# Binding a UspA domain protein at its helix and strand

A phenylalanine on one of the target's helices marks this site, with charged helix residues on one side and a β-strand on the other. The target is a UspA domain protein, and the binder is an 82-residue minibinder. All structures and binding effects here are computed predictions, not laboratory results.

Target sequence: MQNILVGYDGSPSARHAVTFAVDLARRFDARLHVLVVARAPDWGAIELERREMVDYELRHANEVLDEVKARLASSNEYPAFDLVIGQPAKEIVLYAEQHDIDHLVVGHRGHTPFDRWLIGSVARQVLAYAPCAVTIVRDPSTMKKRQAKSGQHAADERPLV

Starting binder: MEFSKEQLDVLLQFLNNAVDASKKYGIPMNVIYDGKSALVFLYNPKGELKDAPVSLKASMSAEEIKEKLDKALEKAIEAYKQ

Computed backbone of the complex, before any changes:
Amino acid sequence: MQNILVGYDGSPSARHAVTFAVDLARRFDARLHVLVVARAPDWGAIELERREMVDYELRHANEVLDEVKARLASSNEYPAFDLVIGQPAKEIVLYAEQHDIDHLVVGHRGHTPFDRWLIGSVARQVLAYAPCAVTIVRDPSTMKKRQAKSGQHAADERPLV
Amino acid sequence: MEFSKEQLDVLLQFLNNAVDASKKYGIPMNVIYDGKSALVFLYNPKGELKDAPVSLKASMSAEEIKEKLDKALEKAIEAYKQ
């Protein structure tokens, strides 16, 4: 294993994804790549509004990049950090193709908790199109004290018998 | 109960060992990991999950985890040789 990519957006699951990617890279002396994607809006009929939205997203993405650089500053990994503008899943997949990525790591969800029970749209698209194996990392804090409630989807609830 | 360092190391070693199979045969592989368990998905040549994903739990020994992963990869490679 030579090249590992982690997509990073600053979310809780993405932070756990970075931890997993660091452990994997360190164990096999692989190069770690950290990619932050500034979202480009697909809509916006007025050029000024699109530029202001891109400037906002770029500023936010730079803050995210600075945070992860600081988080990994004491690491012996010396990651390749990059920031690109575009659609997150598309840019992550393109980066993986261009840099011969052997393993891709992403968080289960981004910042939006809309579908807490489902894999987020970025993770789903990455799973569909990635040119290499993918690890989806979940935030473990959601599993501790609610297992008794969520574990009751057993045979009694299925329509067949 | 979370994976021990020994159990996690077995998973990481498997991911490294699987790189050649993934590149050589084009076997799609995905993992869902939450620190307490892992699900490893190995797809057939049609891109289908014909077999159940490999379920790894912190209650398993490191040797049991290794054996389950190695058997699953061997089976996936055999499906591509047909």

The binder lays its first helix against the target's Phe20, Leu24, Arg27 and Phe28, and pairs its first strand with the backbone of the target's Val134, Ile136 and Arg138. Each mutant is made from the best design so far and compared with it.

## The binder's first helix and strand

Q: What happens with tyrosine in place of Gln13, valine in place of Leu15 and leucine in place of Tyr33?

A: The mutant is predicted to diminish binding. Gln13 hydrogen-bonds to target Arg27, while Leu15 on the helix and Tyr33 on the strand both rest on target Phe20. The mutant has no reliable pose, and the blame cannot be divided among its substitutions.

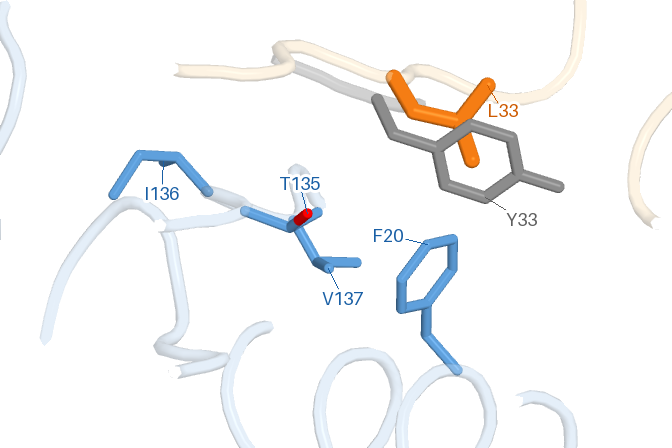
Leucine in place of Tyr33, laid onto the earlier design's pose near target Phe20 and Val137, with the old side chain gray, the new one orange and target residues blue. Each close-up shows one of several predicted models, with close polar atoms joined by dashes; a bond that most other predictions lack is treated as absent in the text.

Q: What about lysine in place of Leu8 and glutamate in place of Gln13?

A: This pair is predicted to boost binding, and both are kept. Leu8 only grazes target Phe20 and Asp23, whereas lysine forms a salt bridge with Asp23. Glutamate turns the hydrogen bond with target Arg27 into a salt bridge and still touches Phe28. Matching the target helix's charges probably explains the gain, though each share is unknown.

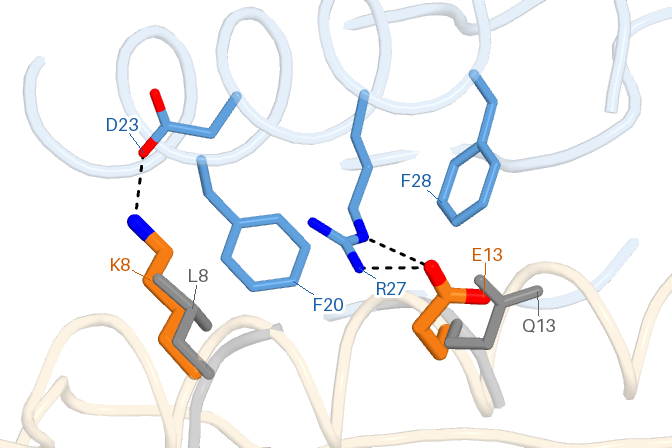
Lysine in place of Leu8 and glutamate in place of Gln13, with target Asp23, Arg27 and Phe28.

Q: How does proline in place of Asp9 fare, along with threonine in place of Asn30?

A: Together they are expected to hurt. Asp9 now has a salt bridge to target Arg27, and Asn30, on the strand, touches target Leu127. No dependable pose emerges. Proline removes a charge and may distort the helix, but threonine could also contribute.

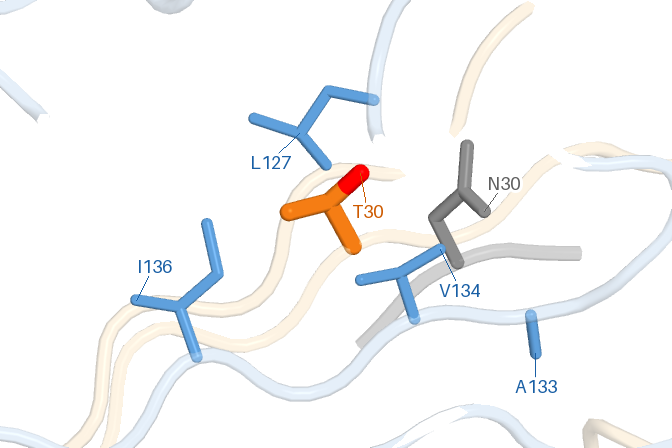
Threonine in place of Asn30, with target Leu127, Ala133 and Val134.

## Facing the target's helix

Q: What does isoleucine in place of Lys8 do?

A: It is predicted to diminish binding sharply, and the pose becomes uncertain. Isoleucine cannot replace lysine's salt bridge to target Asp23. The original leucine also lacks that bridge, so isoleucine's branching near the backbone, less suited to a helix, may add to the cost.

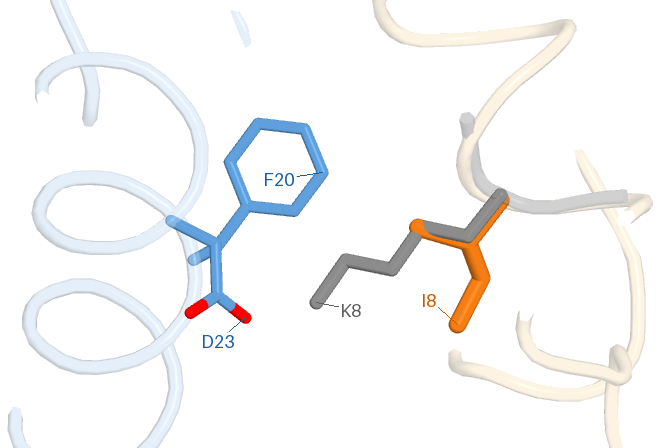
Isoleucine in place of Lys8, with target Phe20 and Asp23.

Q: And arginine in place of Leu12?

A: Arginine is expected to hurt. Leu12 nestles among target Phe20, Asp23, Leu24 and Arg27. With no trustworthy pose, the reason is an inference: a positive charge suits this largely nonpolar patch poorly, particularly beside Arg27.

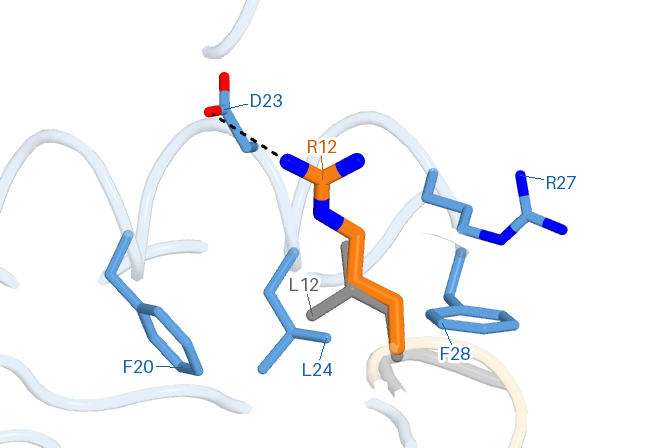
Arginine in place of Leu12, with target Phe20, Asp23, Leu24 and Arg27.

## The binder's loops, strand and mid-helix

Q: What follows from aspartate in place of Glu2 and alanine in place of Asp34?

A: The pair is expected to hurt badly, and no reliable pose is found. Glu2, in a loop, has no lasting target contact, while Asp34 lies against target Arg138 just past the binder's strand. Losing that acidic neighbor of Arg138 is the likelier cause, though it is not tested alone.

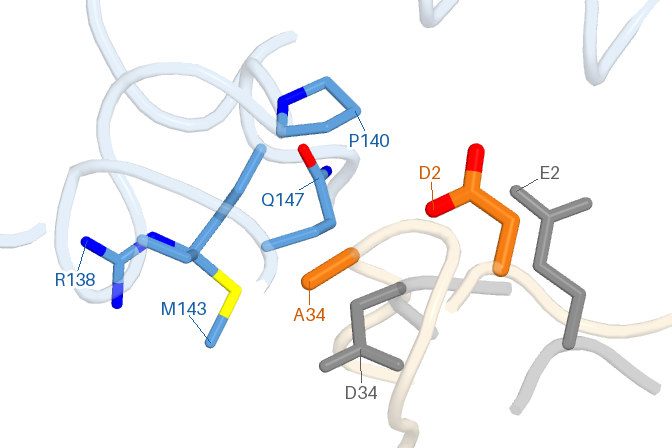
Alanine in place of Asp34 and aspartate in place of Glu2, with target Arg138 and Pro140.

Q: What about histidine in place of Leu12, asparagine in place of Tyr33 and glutamate in place of Asp34?

A: The combination is predicted to diminish binding. Histidine reaches target Phe28 but leaves Phe20 and Asp23, and binder Lys8 loses its salt bridge. Asparagine preserves the strand pairing, which needs only backbone, and still touches target Phe20. Glutamate gains a salt bridge to target Arg138, apparently too little to offset the other changes.

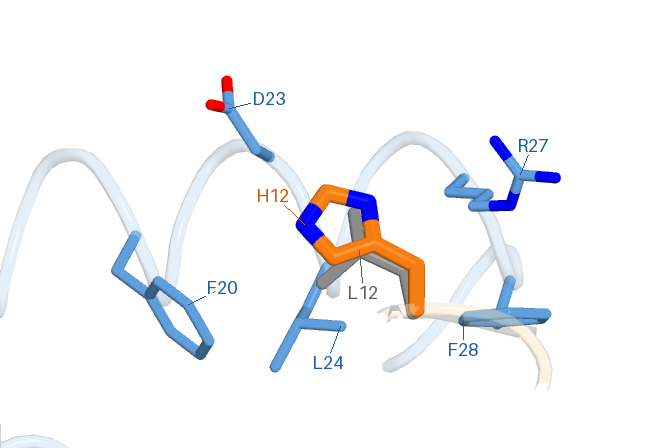
Histidine in place of Leu12, with target Phe20, Leu24, Arg27 and Phe28.

Q: How does phenylalanine in place of Leu12 fare?

A: It is predicted to boost binding greatly and joins the best design so far. The ring keeps all of leucine's partners and adds target Phe28. Binder Lys8 and Asp9 lose some packing but retain their salt bridges. A large nonpolar ring seems to fill this patch better than leucine, without the polarity of histidine or arginine.

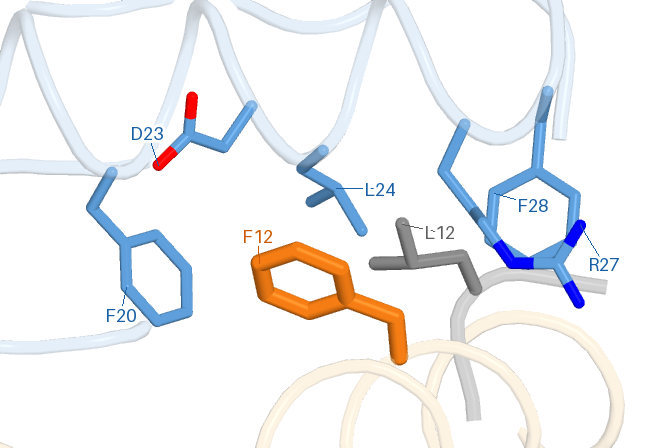
Phenylalanine in place of Leu12, with target Phe20, Leu24, Arg27 and Phe28.

## Around the target's Phe20 and His103

Q: What happens with serine in place of Asp9 and methionine in place of Leu15?

A: These are expected to hurt. Serine gives up the salt bridge to target Arg27 and merely brushes it. Methionine keeps target Phe20 and His103 but loses Leu24, and binder Glu13 slips off target Phe28. Either substitution could be responsible.

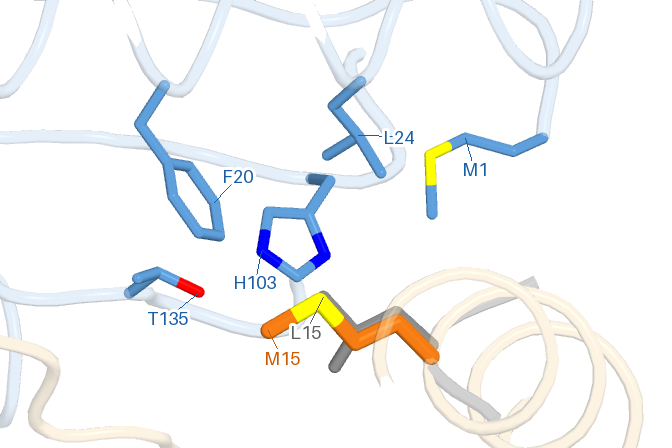
Methionine in place of Leu15, with target Phe20, Leu24 and His103.

Q: What does phenylalanine in place of Leu15 do?

A: It is predicted to diminish binding substantially. The ring touches target Phe20 and His103 but, unlike leucine, misses Leu24. This space may suit leucine's compact shape better than a rigid ring.

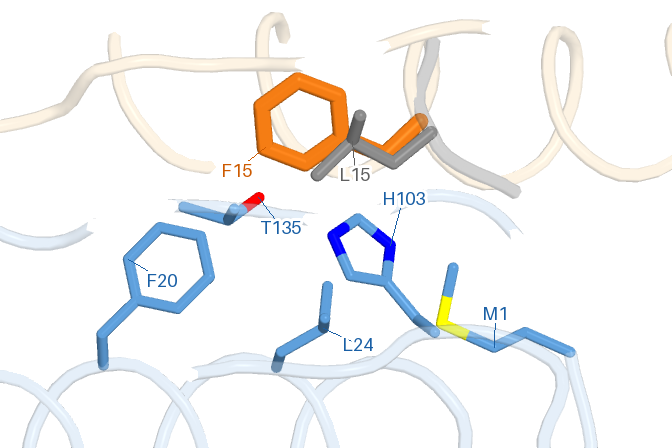
Phenylalanine in place of Leu15, with target Phe20, Leu24 and His103.

Q: And glutamate in place of Leu15?

A: Glutamate is expected to hurt a great deal. It gains hydrogen bonds to target His103 and Thr135 while losing Leu24. Those bonds probably cannot repay the cost of taking a charge out of water and setting it beside target Phe20.

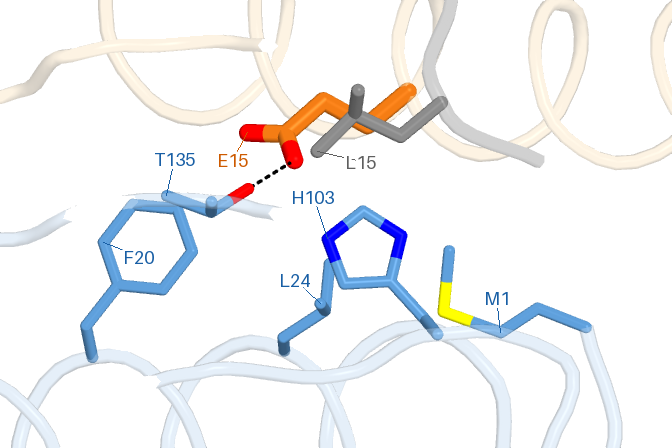
Glutamate in place of Leu15, with target Phe20, His103 and Thr135.

Q: What about methionine in place of Leu11?

A: This is predicted to diminish binding. Leu11, on the helix, only skims target Phe20, and methionine makes no lasting target contact. So small a change in contacts does not really explain the result.

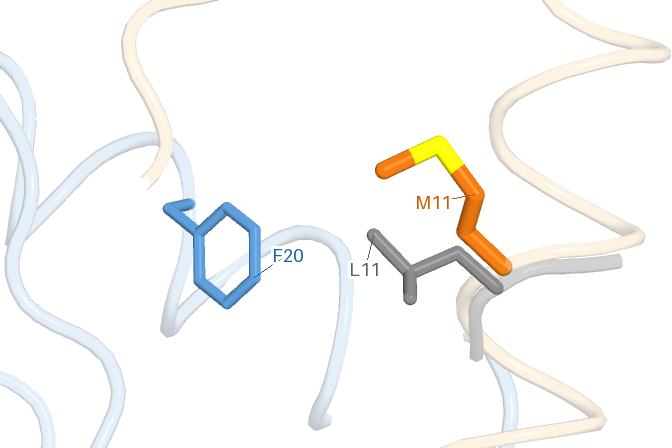
Methionine in place of Leu11, with target Phe20.

## Near the target's Met1 and strands

Q: What follows from glycine in place of Phe12, leucine in place of Asn16 and phenylalanine in place of Tyr43?

A: The trio is expected to hurt severely, and the mutant cannot be docked with confidence. Glycine removes the central ring and may loosen the helix. Leucine cannot make Asn16's side-chain hydrogen bond to the backbone of target Met1. Tyr43, in a loop, has no lasting target contact here. The helix substitutions are plausible causes, but neither is isolated.

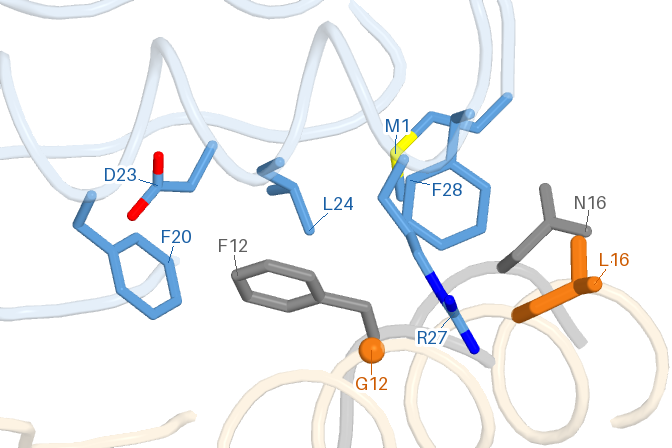
Glycine in place of Phe12 and leucine in place of Asn16, with target Met1, Phe20 and Phe28.

Q: What happens with threonine in place of Ile27, phenylalanine in place of Met29 and leucine in place of Lys81?

A: The set is predicted to boost binding, and all are carried forward. On the binder's strand, phenylalanine keeps methionine's contact with target Ala133 and adds His103, which binder Leu15 stops touching. Binder Asn30 gains a hydrogen bond to target Val134's backbone, and binder Ile32 reaches target Leu160. Binder positions 27, in a loop, and 81, in the second helix, make no lasting target contact before or after. The ring is a plausible contributor, but the credit belongs to the set.

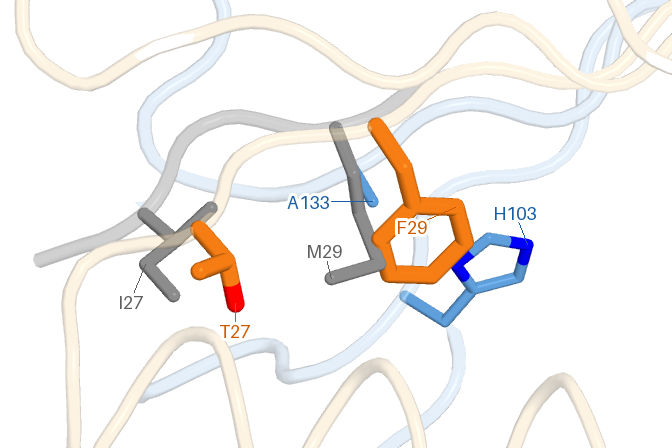
Phenylalanine in place of Met29 and threonine in place of Ile27, with target His103 and Ala133.

Q: How does serine in place of Val19 fare, along with leucine in place of Ser37?

A: The pair is expected to hurt. Val19, on the helix, rests against target Met1, whereas serine only grazes Met1 and Asp102. Position 37, on the binder's second strand, has no lasting target contact either way. Binder Leu15 regains target His103, but the lost nonpolar packing may matter more.

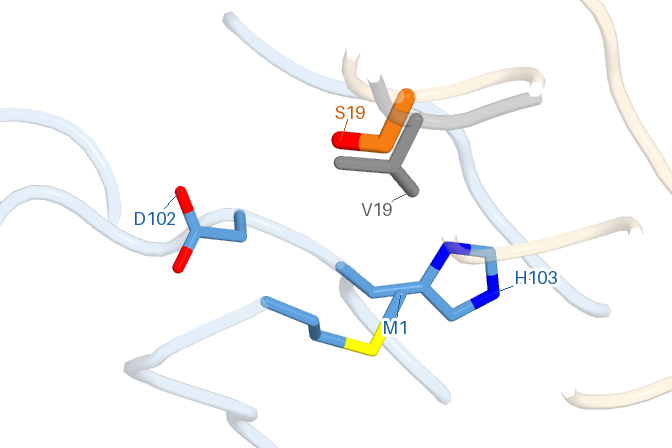
Serine in place of Val19, with target Met1, Asp102 and His103.

Q: With Phe29 now in the binder, what does phenylalanine in place of Leu15 do?

A: It is predicted to diminish binding strongly. This time the ring keeps target Phe20 and Leu24 and adds His103, yet binder Val19, Ile32 and Tyr43 lose target Met1, Leu160 and Val161, respectively. Its bulk may shift the binder, so a local gain costs contacts elsewhere.

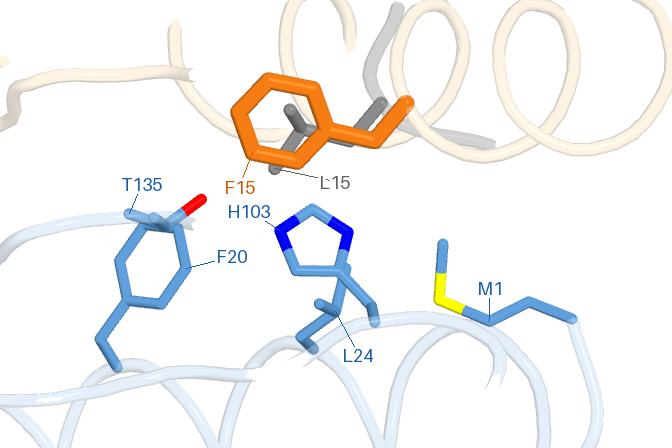
Phenylalanine in place of Leu15, with target Met1, Phe20, Leu24 and His103.

## The whole interface

The best design overall carries Lys8, Phe12, Glu13, Thr27, Phe29 and Leu81. Its modelled interface is confident, and it is predicted to bind far better than the starting binder.

Final binder: MEFSKEQKDVLFEFLNNAVDASKKYGTPFNVIYDGKSALVFLYNPKGELKDAPVSLKASMSAEEIKEKLDKALEKAIEAYLQ

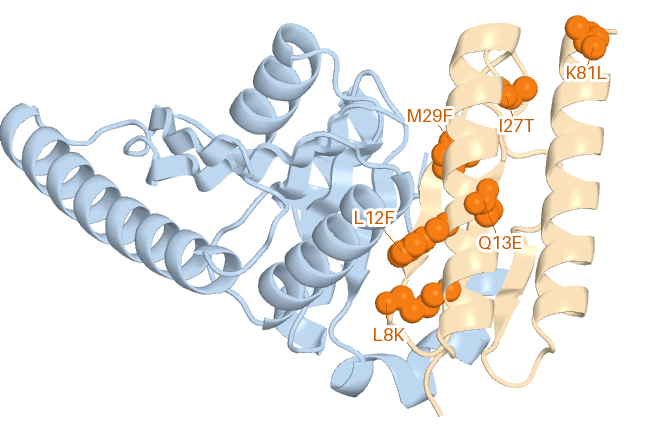
The final complex, with the target pale blue, the binder pale orange and side chains that differ from the start as orange spheres.

The predictions favor a nonpolar center with matched charges around it. Binder position 12 does best with phenylalanine, spanning target Phe20, Leu24 and Phe28, and position 15 with leucine. At the rim, they favor lysine at binder position 8 for target Asp23 and, with less direct evidence, glutamate at 13 for target Arg27. Binder Asn16 and Val19 hold target Met1, and binder Lys23 pairs with target Asp102.

Along the binder's strand, Val31 and Tyr33 supply the backbone pairing. The favored design flanks them with an aromatic ring at 29, against target His103 and Ala133, and an acidic residue at 34, beside target Arg138, though neither is tested alone.

The predictions argue against arginine at binder position 12, a charge or bulky ring at 15, isoleucine at 8 and methionine at 11. Proline or glycine in the contact helix also looks risky, although each appears only alongside other substitutions.